# Side-chain changes in a nanobody against a DUF1493 family protein

The site on this DUF1493 family protein from Flavobacteriaceae mixes acidic side chains with aromatic and aliphatic ones, spread over helices and a loop. A binder has to cover the greasy surface without stripping water from charged groups and leaving them unpaired. The binder here was a 124-residue nanobody. All structures and binding effects were computed, and confirming them would take experiments.

Target sequence: MNILENDVLVFFKKAVSSKLTMSSSLTDFCKNEDDAYYLFLEFFEKFEIEKGYLDLDKFFYPKASLWGVIRLKRNDYDDKPKITIQHLIKVAKKKEWFDPV

Starting nanobody: QVQLQESGGGLVQAGGSLRLSCTTSGFTYSNYLISWFRQAPGEEREFVGAIRRIINRTDYADSVKGRFTISRDNAKNTFYLQMNSLKTEDTAVYYCAKGRGRNGPGSEDGYDYWGQGTQVTVSS

Folding the sequences together gives this model.
Amino acid sequence: MNILENDVLVFFKKAVSSKLTMSSSLTDFCKNEDDAYYLFLEFFEKFEIEKGYLDLDKFFYPKASLWGVIRLKRNDYDDKPKITIQHLIKVAKKKEWFDPV
Amino acid sequence: QVQLQESGGGLVQAGGSLRLSCTTSGFTYSNYLISWFRQAPGEEREFVGAIRRIINRTDYADSVKGRFTISRDNAKNTFYLQMNSLKTEDTAVYYCAKGRGRNGPGSEDGYDYWGQGTQVTVSS
């Protein structure tokens, strides 16, 4: 694991959970769009990610909304794509956001 | 060189709608804010709303929430402020601004580039 890869893993361990590994899915630990917004803004600034476009609605749910309450009741947590730490390392290497495959 | 140009201002009756445009050029980075500010005569400039380019997040002043919407057209490099249910107190010169917004979307110090403004007048 090179210096950049370790720095990205350490960033997310500090910001989210010390239990994160390279294969962890960030979307399992970060619950809502508001928390994700501030997390990704900090990530993009620290790693100088200046290109691309992240659509938070694709990966996260709104905090405390009528639609959020309905989704929780229906147990829809697994219907959105996942973002792994490995993917975030690729984003940091490229300095450009792109969606996981 | 970064340039910002507002357009779409004019006279409108209270309860009406108006759409402002802010066309940007000369900037290649995606991690920036575009915001709208407004200034009524004798007042300090106040924040209206902002959109971040790299993440789909918009922020609005409480006074305009539910009435104003910011959007963008990627093909035209243009940002819009759709103003609905207009009130006489919305009368102001509207400015678009561009910057990193490091002190939050409402802080003028976070914006490096400003347009010249476009007048919006709401009559009763």
């Amino acid at each position: 694991m090179n210096i950049l890869e370790n720095d990205v893993l350490v960033f997310f361990k500090k910001a989210v959970s010390s239990k994160l590994t390279m294969s962890s899915s960030l979307t399992d630990f970060c619950k809502n769009e508001d928390d994700a917004y501030y997390l990704f803004l900090e990530f993009f600034e620290k790693f100088e990610i200046e290109k691309g476009y992240l659509d938070l609605d694709k990966f996260f749910y709104p905090k405390a909304s009528l639609w959020g309450v309905i989704r929780l009741k229906r147990n829809d947590y697994d219907d959105k794509p996942k973002i792994t730490i490995q993917h975030l390392i690729k984003v940091a290497k490229k300095k450009e956001w792109f969606d996981p495959v | 060189q970064v340039q910002l140009q507002e357009s779409g201002g004019g006279l409108v009756q209270a309860g009406g709608s108006l759409r402002l445009s802010c066309t940007t050029s000369g900037f290649t980075y995606s991690n920036y804010l575009i915001s709208w500010f407004r200034q009524a005569p004798g007042e300090e400039r106040e924040f209206v709303g902002a959109i971040r380019r790299i993440i789909n997040r918009t922020d609005y002043a409480d006074s305009v929430k539910g009435r104003f919407t910011i959007s963008r057209d990627n093909a035209k490099n243009t940002f819009y402020l759709q103003m609905n249910s207009l009130k006489t107190e919305d009368t102001a010169v509207y400015y678009c601004a561009k910057g990193r917004g490091r002190n939050g979307p409402g802080s003028e110090d976070g914006y490096d580039y400003w347009g010249q403004g476009t007048q919006v007048t709401v009559s009763s």

Residues are numbered sequentially along each chain, not by an antibody scheme. In the starting model, the nanobody's CDR2 lay across the target's Tyr37, Phe40 and Phe44, CDR1 met target Glu50, and CDR3 reached target Glu45 and Glu50. Each mutant was built on and compared with the current lead, initially the starting nanobody.

1. Y29F removed the hydroxyl from Tyr29 in CDR1, which rested against target Glu50. The model indicated impaired binding. Phe29 only grazed Glu50, and the salt bridges from binder Arg100 and Arg102 to target Glu50 and Glu45 disappeared. The hydroxyl may have helped hold a pose that also suited CDR3.

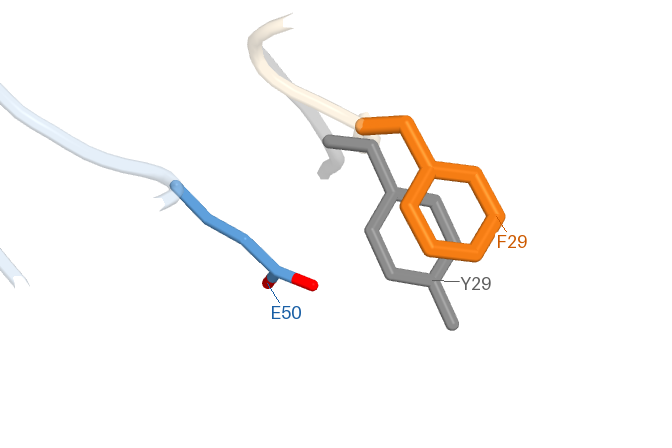
Y29F beside target Glu50, with the old binder laid onto the new pose, the old side chain gray, the new one orange and the target blue. Only one of the repeated predictions is pictured each time, with dashes for its possible hydrogen bonds; the description keeps to bonds found in a majority of the models.

2. R102L put leucine in place of Arg102 in CDR3, which formed a salt bridge with target Glu45. Predicted affinity fell relative to the current lead. Leu102 hardly reached Glu45, and binder Tyr29 came off target Glu50. New contacts from binder Ile54 to target Ile49 and from binder Asp59 to target Tyr37 apparently did not make up for these losses.

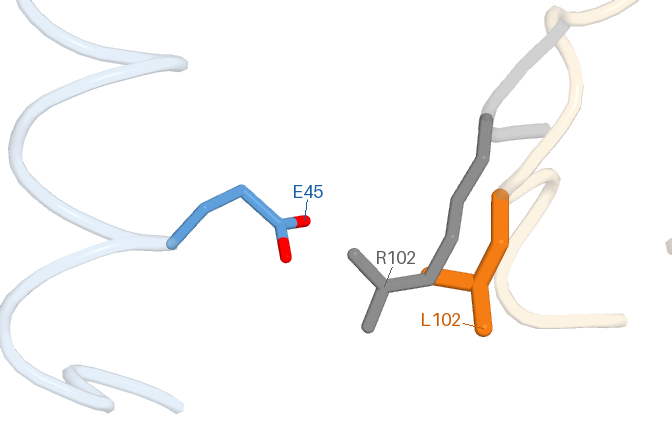
R102L with target Glu45.

3. R52I replaced Arg52 in CDR2, which hydrogen-bonded to target Tyr37 and lay against target Leu41. The complex was predicted to be far looser than with the current lead. No reliable binding pose emerged. A short, branched hydrocarbon presumably lacked both the reach and the hydrogen-bonding tip of arginine.

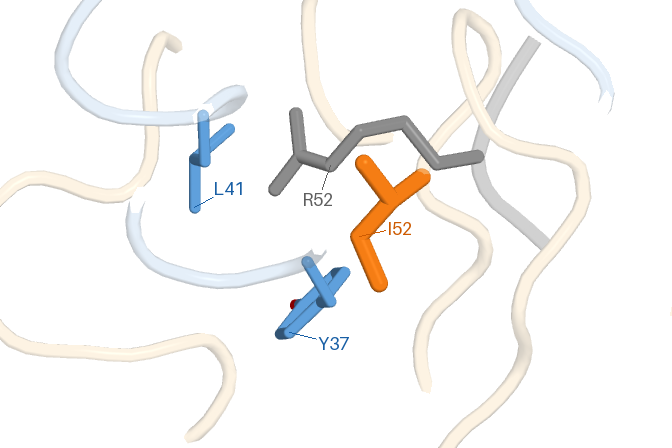
R52I with target Tyr37 and Leu41.

4. I54L moved the branch point of Ile54 in CDR2, which contacted target Phe44 and Glu50 and shared a backbone hydrogen bond with the target's Leu54. Computed affinity was gained, and this mutant became the current lead. The new leucine kept all those contacts and added target Lys51, although binder Tyr29 lost its packing against Glu50. Branching farther from the backbone probably fitted the target's loop better.

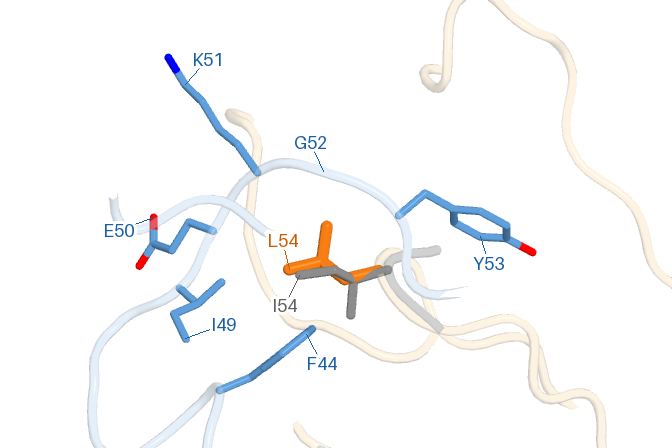
I54L with target Phe44 and the loop from Ile49 to Tyr53.

5. R52Y placed a phenol ring where binder Arg52 bonded to target Tyr37 and touched target Leu41. By prediction, this made the nanobody a much looser binder. Tyr52 lay against target Leu41 and Phe44 but made no bond to Tyr37, and binder Asn56 lost its bond to target Asp57. Binder Asp59 picked up a hydrogen bond to Tyr37 and binder Asn31 settled against target Glu50, yet these seemed poor substitutes for the original polar contacts.

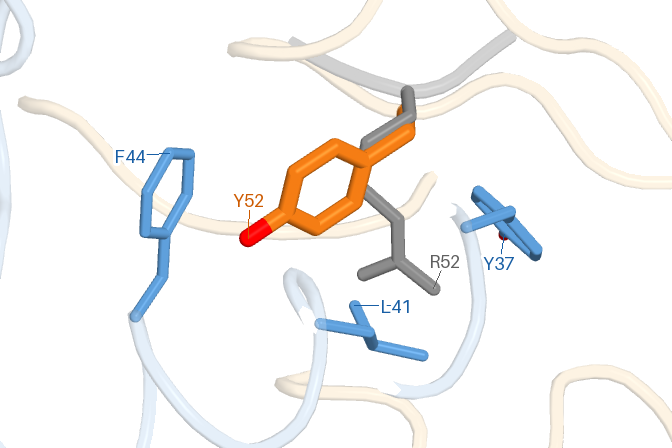
R52Y with target Tyr37, Leu41 and Phe44.

6. R100K kept the positive charge of Arg100 in CDR3, whose salt bridge in the current lead went to target Glu45. Modelled binding was impaired. Lys100 made only glancing contact with Glu45. Charge alone was apparently insufficient, perhaps because arginine reaches farther and offers a carboxylate a broader set of hydrogen-bond donors.

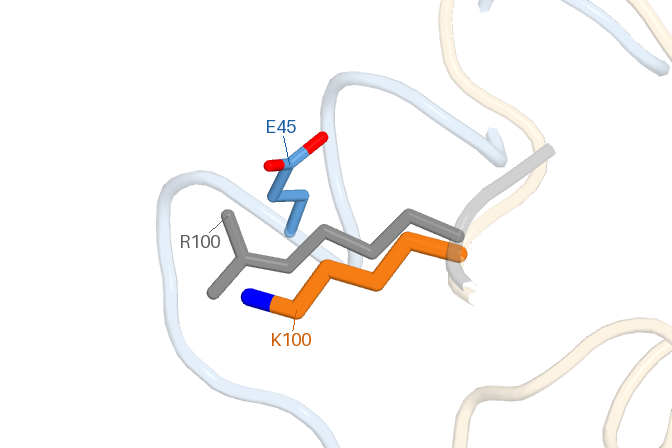
R100K with target Glu45.

7. R57V shortened Arg57 in CDR2, which paired with target Asp34 and lay along target Tyr37. Predicted affinity fell steeply. The mutant could not be placed on the target with confidence. Valine carries no charge to pair with the aspartate and was probably too short to cover the tyrosine ring.

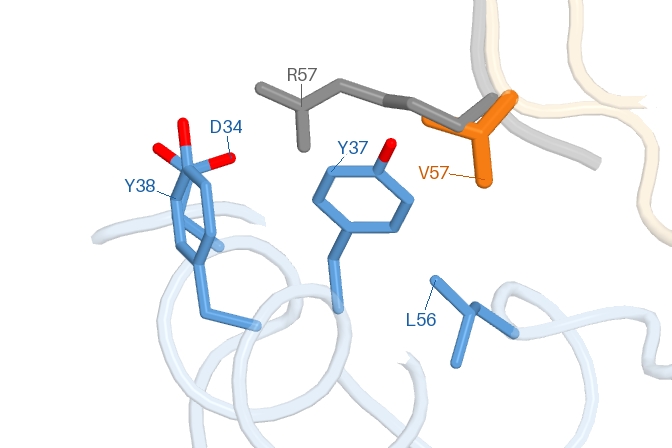
R57V laid onto the earlier design's pose, with target Asp34, Tyr37, Tyr38 and Leu56.

8. N56Y enlarged Asn56 in CDR2, which touched target Tyr53 and Asp55 and hydrogen-bonded to target Asp55, Asp57 and the backbone of Leu56. Its own backbone also paired with target Leu54. The modelled complex was looser than with the current lead. Tyr56 kept the packing and bonded through its backbone to target Leu54 and Leu56, but the bonds to both aspartates were gone, which likely accounted for the decline.

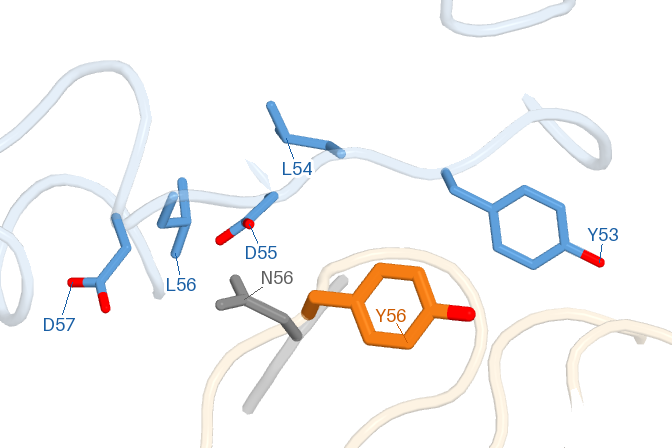
N56Y with target residues Tyr53 to Asp57.

9. N31Y introduced a large ring at Asn31 in CDR1, which only brushed target Leu41, Phe44, Glu45 and Ile49. A great deal of predicted affinity was lost. No dependable pose was found, so the contacts offered no direct explanation. One possibility is that the space among those four residues was too small for tyrosine.

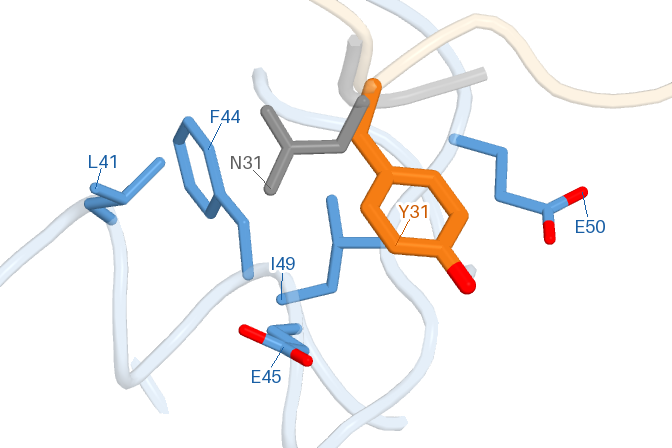
N31Y with target Leu41, Phe44, Glu45, Ile49 and Glu50.

10. R52F exchanged binder Arg52, with its bond to target Tyr37 and its contact with target Leu41, for a nonpolar ring. The nanobody was predicted to become a looser binder. Phe52 retained only the Leu41 contact, pointing again to the missing hydrogen bond. The contacts did not clearly explain why phenylalanine cost less than tyrosine.

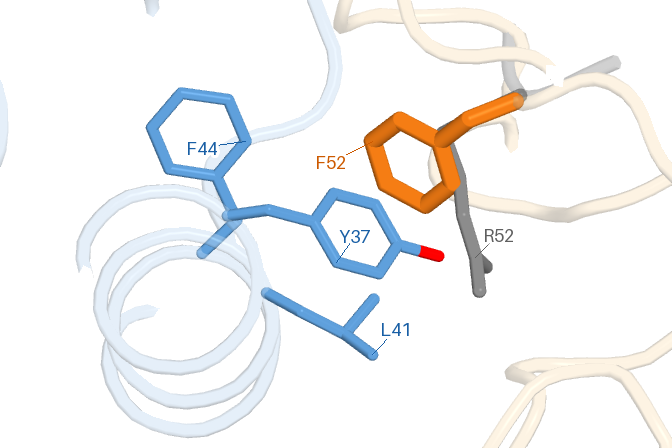
R52F with target Tyr37, Leu41 and Phe44.

11. R102L was made again, now on the lead carrying I54L, in which binder Arg102 still formed a salt bridge with target Glu45. The model indicated improved binding, and the mutant became the current lead. This time Leu102 packed against target Leu41 and Glu45, and that nonpolar contact plausibly outweighed the lost ion pair. The background differed from that of mutant 2 only by I54L, which may have shifted the pose enough to bring Leu102 within reach.

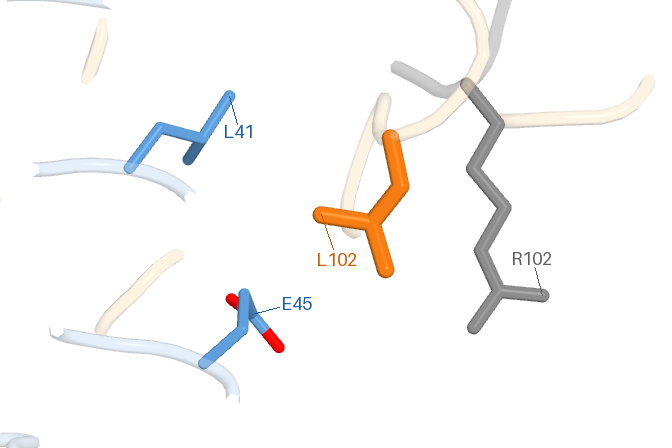
R102L with target Leu41 and Glu45.

12. R57H substituted an imidazole for binder Arg57, the partner of target Asp34 and Tyr37. Computed affinity dropped below that of the current lead. His57 stayed against Tyr37 but formed no salt bridge. Being shorter and mostly neutral, histidine seemed able to do only one of arginine's two jobs.

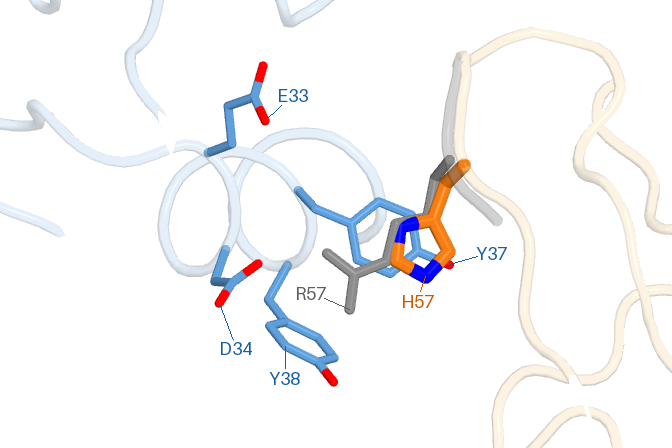
R57H with target Glu33, Asp34, Tyr37 and Tyr38.

13. R100Q neutralized binder Arg100, which both leaned on target Glu45 and formed a salt bridge with it. The predicted complex was looser. Gln100 had no lasting contact with the target, while binder Arg52 gained some packing against target Tyr37. Together with the lysine result, this suggested that the position needed arginine's shape as well as its charge.

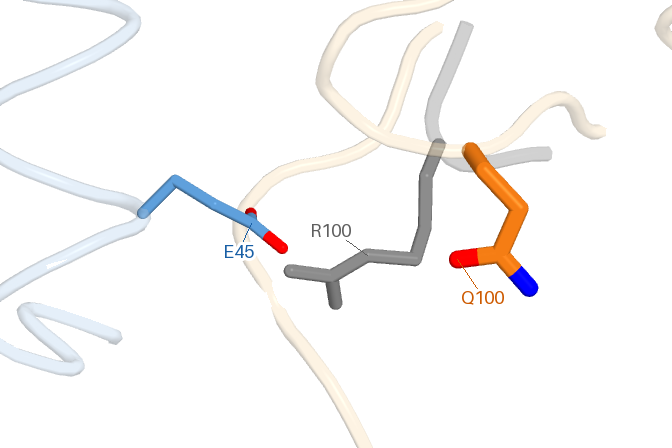
R100Q with target Glu45.

14. R52T put a small polar residue where binder Arg52 engaged target Tyr37 and Leu41. The change brought a large loss of computed affinity. The model settled on no convincing pose. Threonine can form hydrogen bonds, but its hydroxyl probably sat too near the backbone to reach Tyr37.

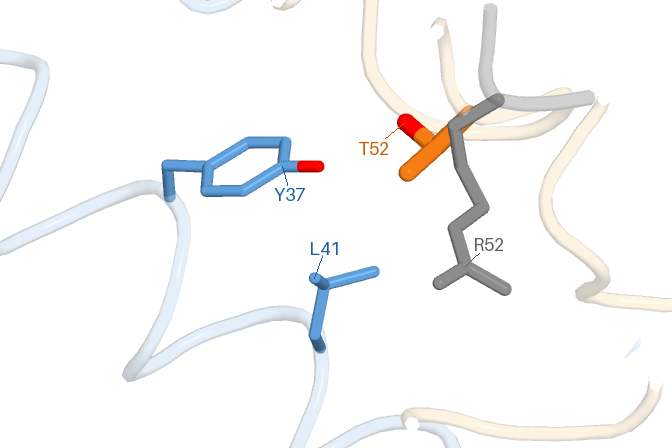
R52T with target Tyr37 and Leu41.

15. I55F enlarged Ile55 in CDR2, which nestled among target Tyr37, Phe40, Phe44 and Leu56. The change was predicted to make a far looser binder. No trustworthy arrangement of the complex resulted. Although phenylalanine is chemically suited to such a hydrophobic pocket, its rigid ring was likely too bulky for this one.

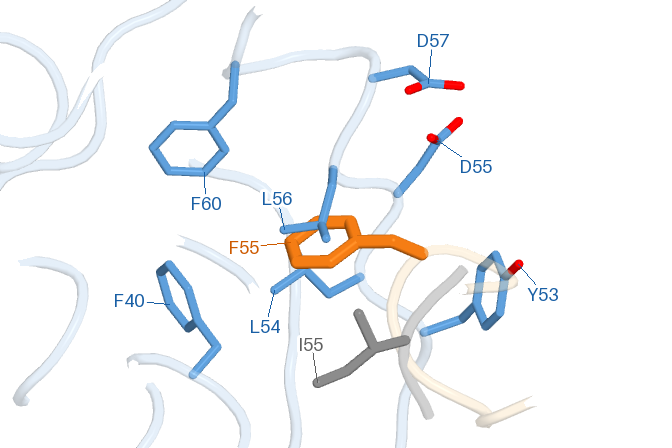
I55F laid onto the earlier design's pose, with target Phe40, Tyr53 to Asp57, and Phe60.

16. N56L swapped the amide of binder Asn56, which bonded to target Asp55, Asp57 and the Leu56 backbone, for a hydrocarbon of similar size. Modelled binding was severely impaired. The leucine still touched target Tyr53 and Asp55 and kept the backbone bond to target Leu54, but the other three hydrogen bonds vanished. Leaving those polar groups unpaired was the likely cost, and tyrosine may have fared less badly because it retained a bond to target Leu56.

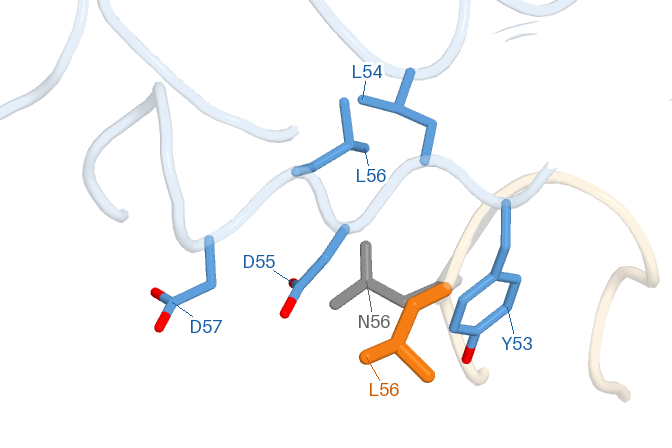
N56L with target residues Tyr53 to Asp57.

17. I55V trimmed one carbon from binder Ile55, in the pocket lined by target Tyr37, Phe40, Phe44 and Leu56. Predicted affinity fell sharply. Val55 reached only Phe44 and Leu56, and the neighbouring binder Asn56 lost its bond to target Asp57. Taken with I55F, this implied a pocket that tolerated little variation in size in either direction.

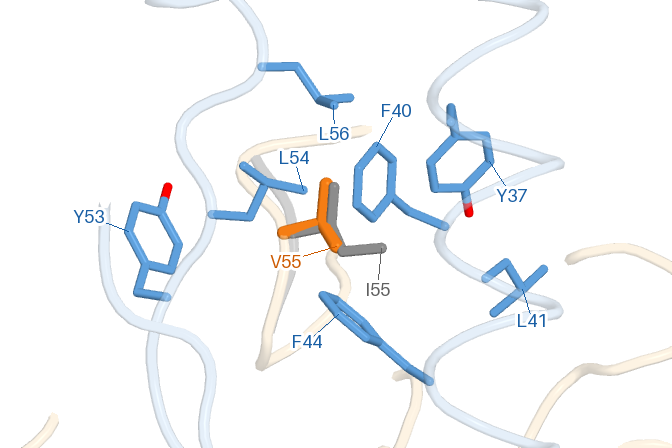
I55V with target residues including Tyr37, Phe40, Phe44 and Leu56.

18. R57N placed a short, neutral amide where binder Arg57 bridged to target Asp34 and covered target Tyr37. The computed complex was much looser than with the current lead. As with valine, the binding pose was left uncertain. Asparagine probably could maintain neither contact, whereas histidine had at least preserved the one with Tyr37.

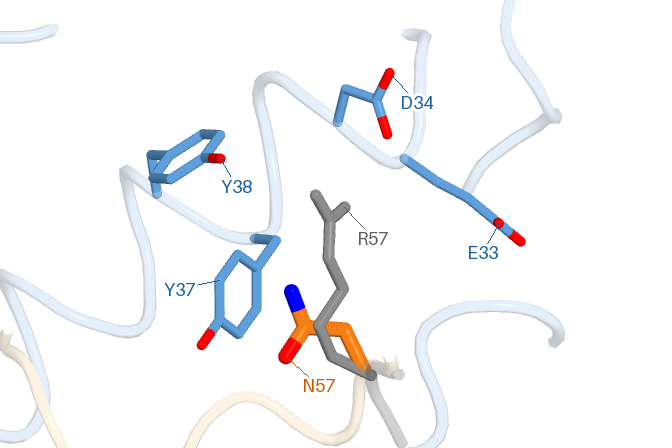
R57N laid onto the earlier design's pose, with target Glu33, Asp34, Tyr37 and Tyr38.

19. S30G removed the side chain of Ser30 in CDR1, which in the current lead touched target Glu50 and hydrogen-bonded to its backbone. Predicted affinity was gained, and the change was kept. Gly30 formed a backbone-to-backbone hydrogen bond with Glu50, as serine had in the starting model. Glycine's flexibility and small size may have let the two main chains meet more comfortably.

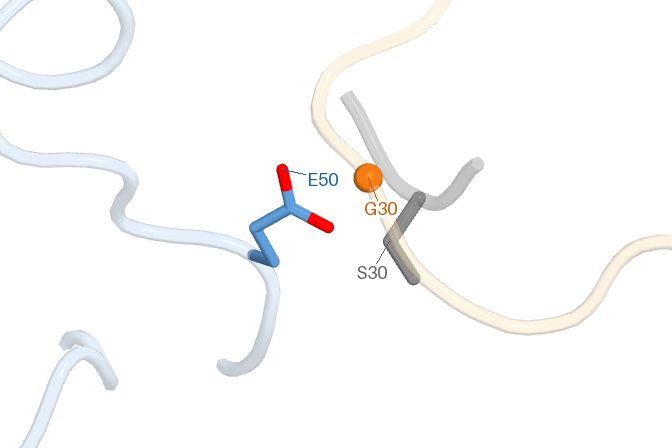
S30G with target Glu50.

The best design overall carried S30G + I54L + R102L. It was predicted to bind far better than the starting nanobody, and its interface was modelled with confidence.

Final nanobody: QVQLQESGGGLVQAGGSLRLSCTTSGFTYGNYLISWFRQAPGEEREFVGAIRRLINRTDYADSVKGRFTISRDNAKNTFYLQMNSLKTEDTAVYYCAKGRGLNGPGSEDGYDYWGQGTQVTVSS

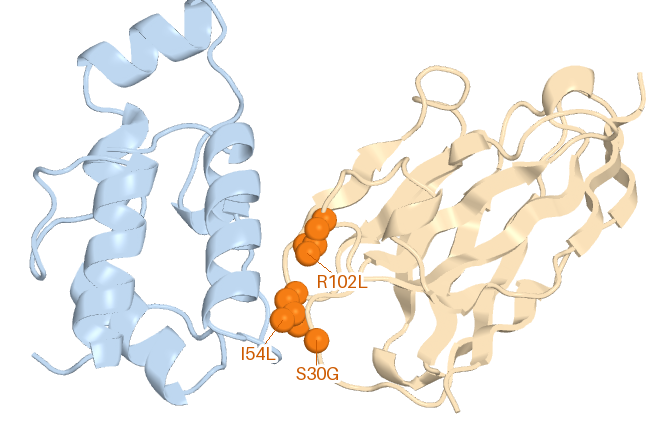
The whole final complex, with the target pale blue, the binder pale orange and the side chains that differ from the start as orange spheres.

For this target, the predictions favored an interface carried mainly by CDR2, with closely fitted aliphatic residues flanked by specific polar ones. At binder position 55 they favored isoleucine, filling the pocket of target Tyr37, Phe40, Phe44 and Leu56, and at position 54 leucine, lying against target Phe44, Glu50 and Lys51. Around that core they favored the binder's Asn56 for hydrogen bonds to target Asp55, Asp57 and the adjacent backbone, Arg52 for its bond to target Tyr37, and Arg57 for its salt bridge to target Asp34 and its packing on Tyr37.

Outside CDR2, the models preferred binder Arg100 paired with target Glu45, and glycine at position 30 against the backbone of target Glu50. Leucine at binder position 102 helped only once I54L was present, so a rejected change can be worth retesting after the lead has changed. The predictions argued against resizing the binder's Ile55, replacing the amide of Asn56 with a ring or hydrocarbon, putting a bulky ring at position 31 or removing the hydroxyl of Tyr29. They also disfavored every replacement tried for Arg52, Arg57 and Arg100, even the charge-preserving lysine at position 100.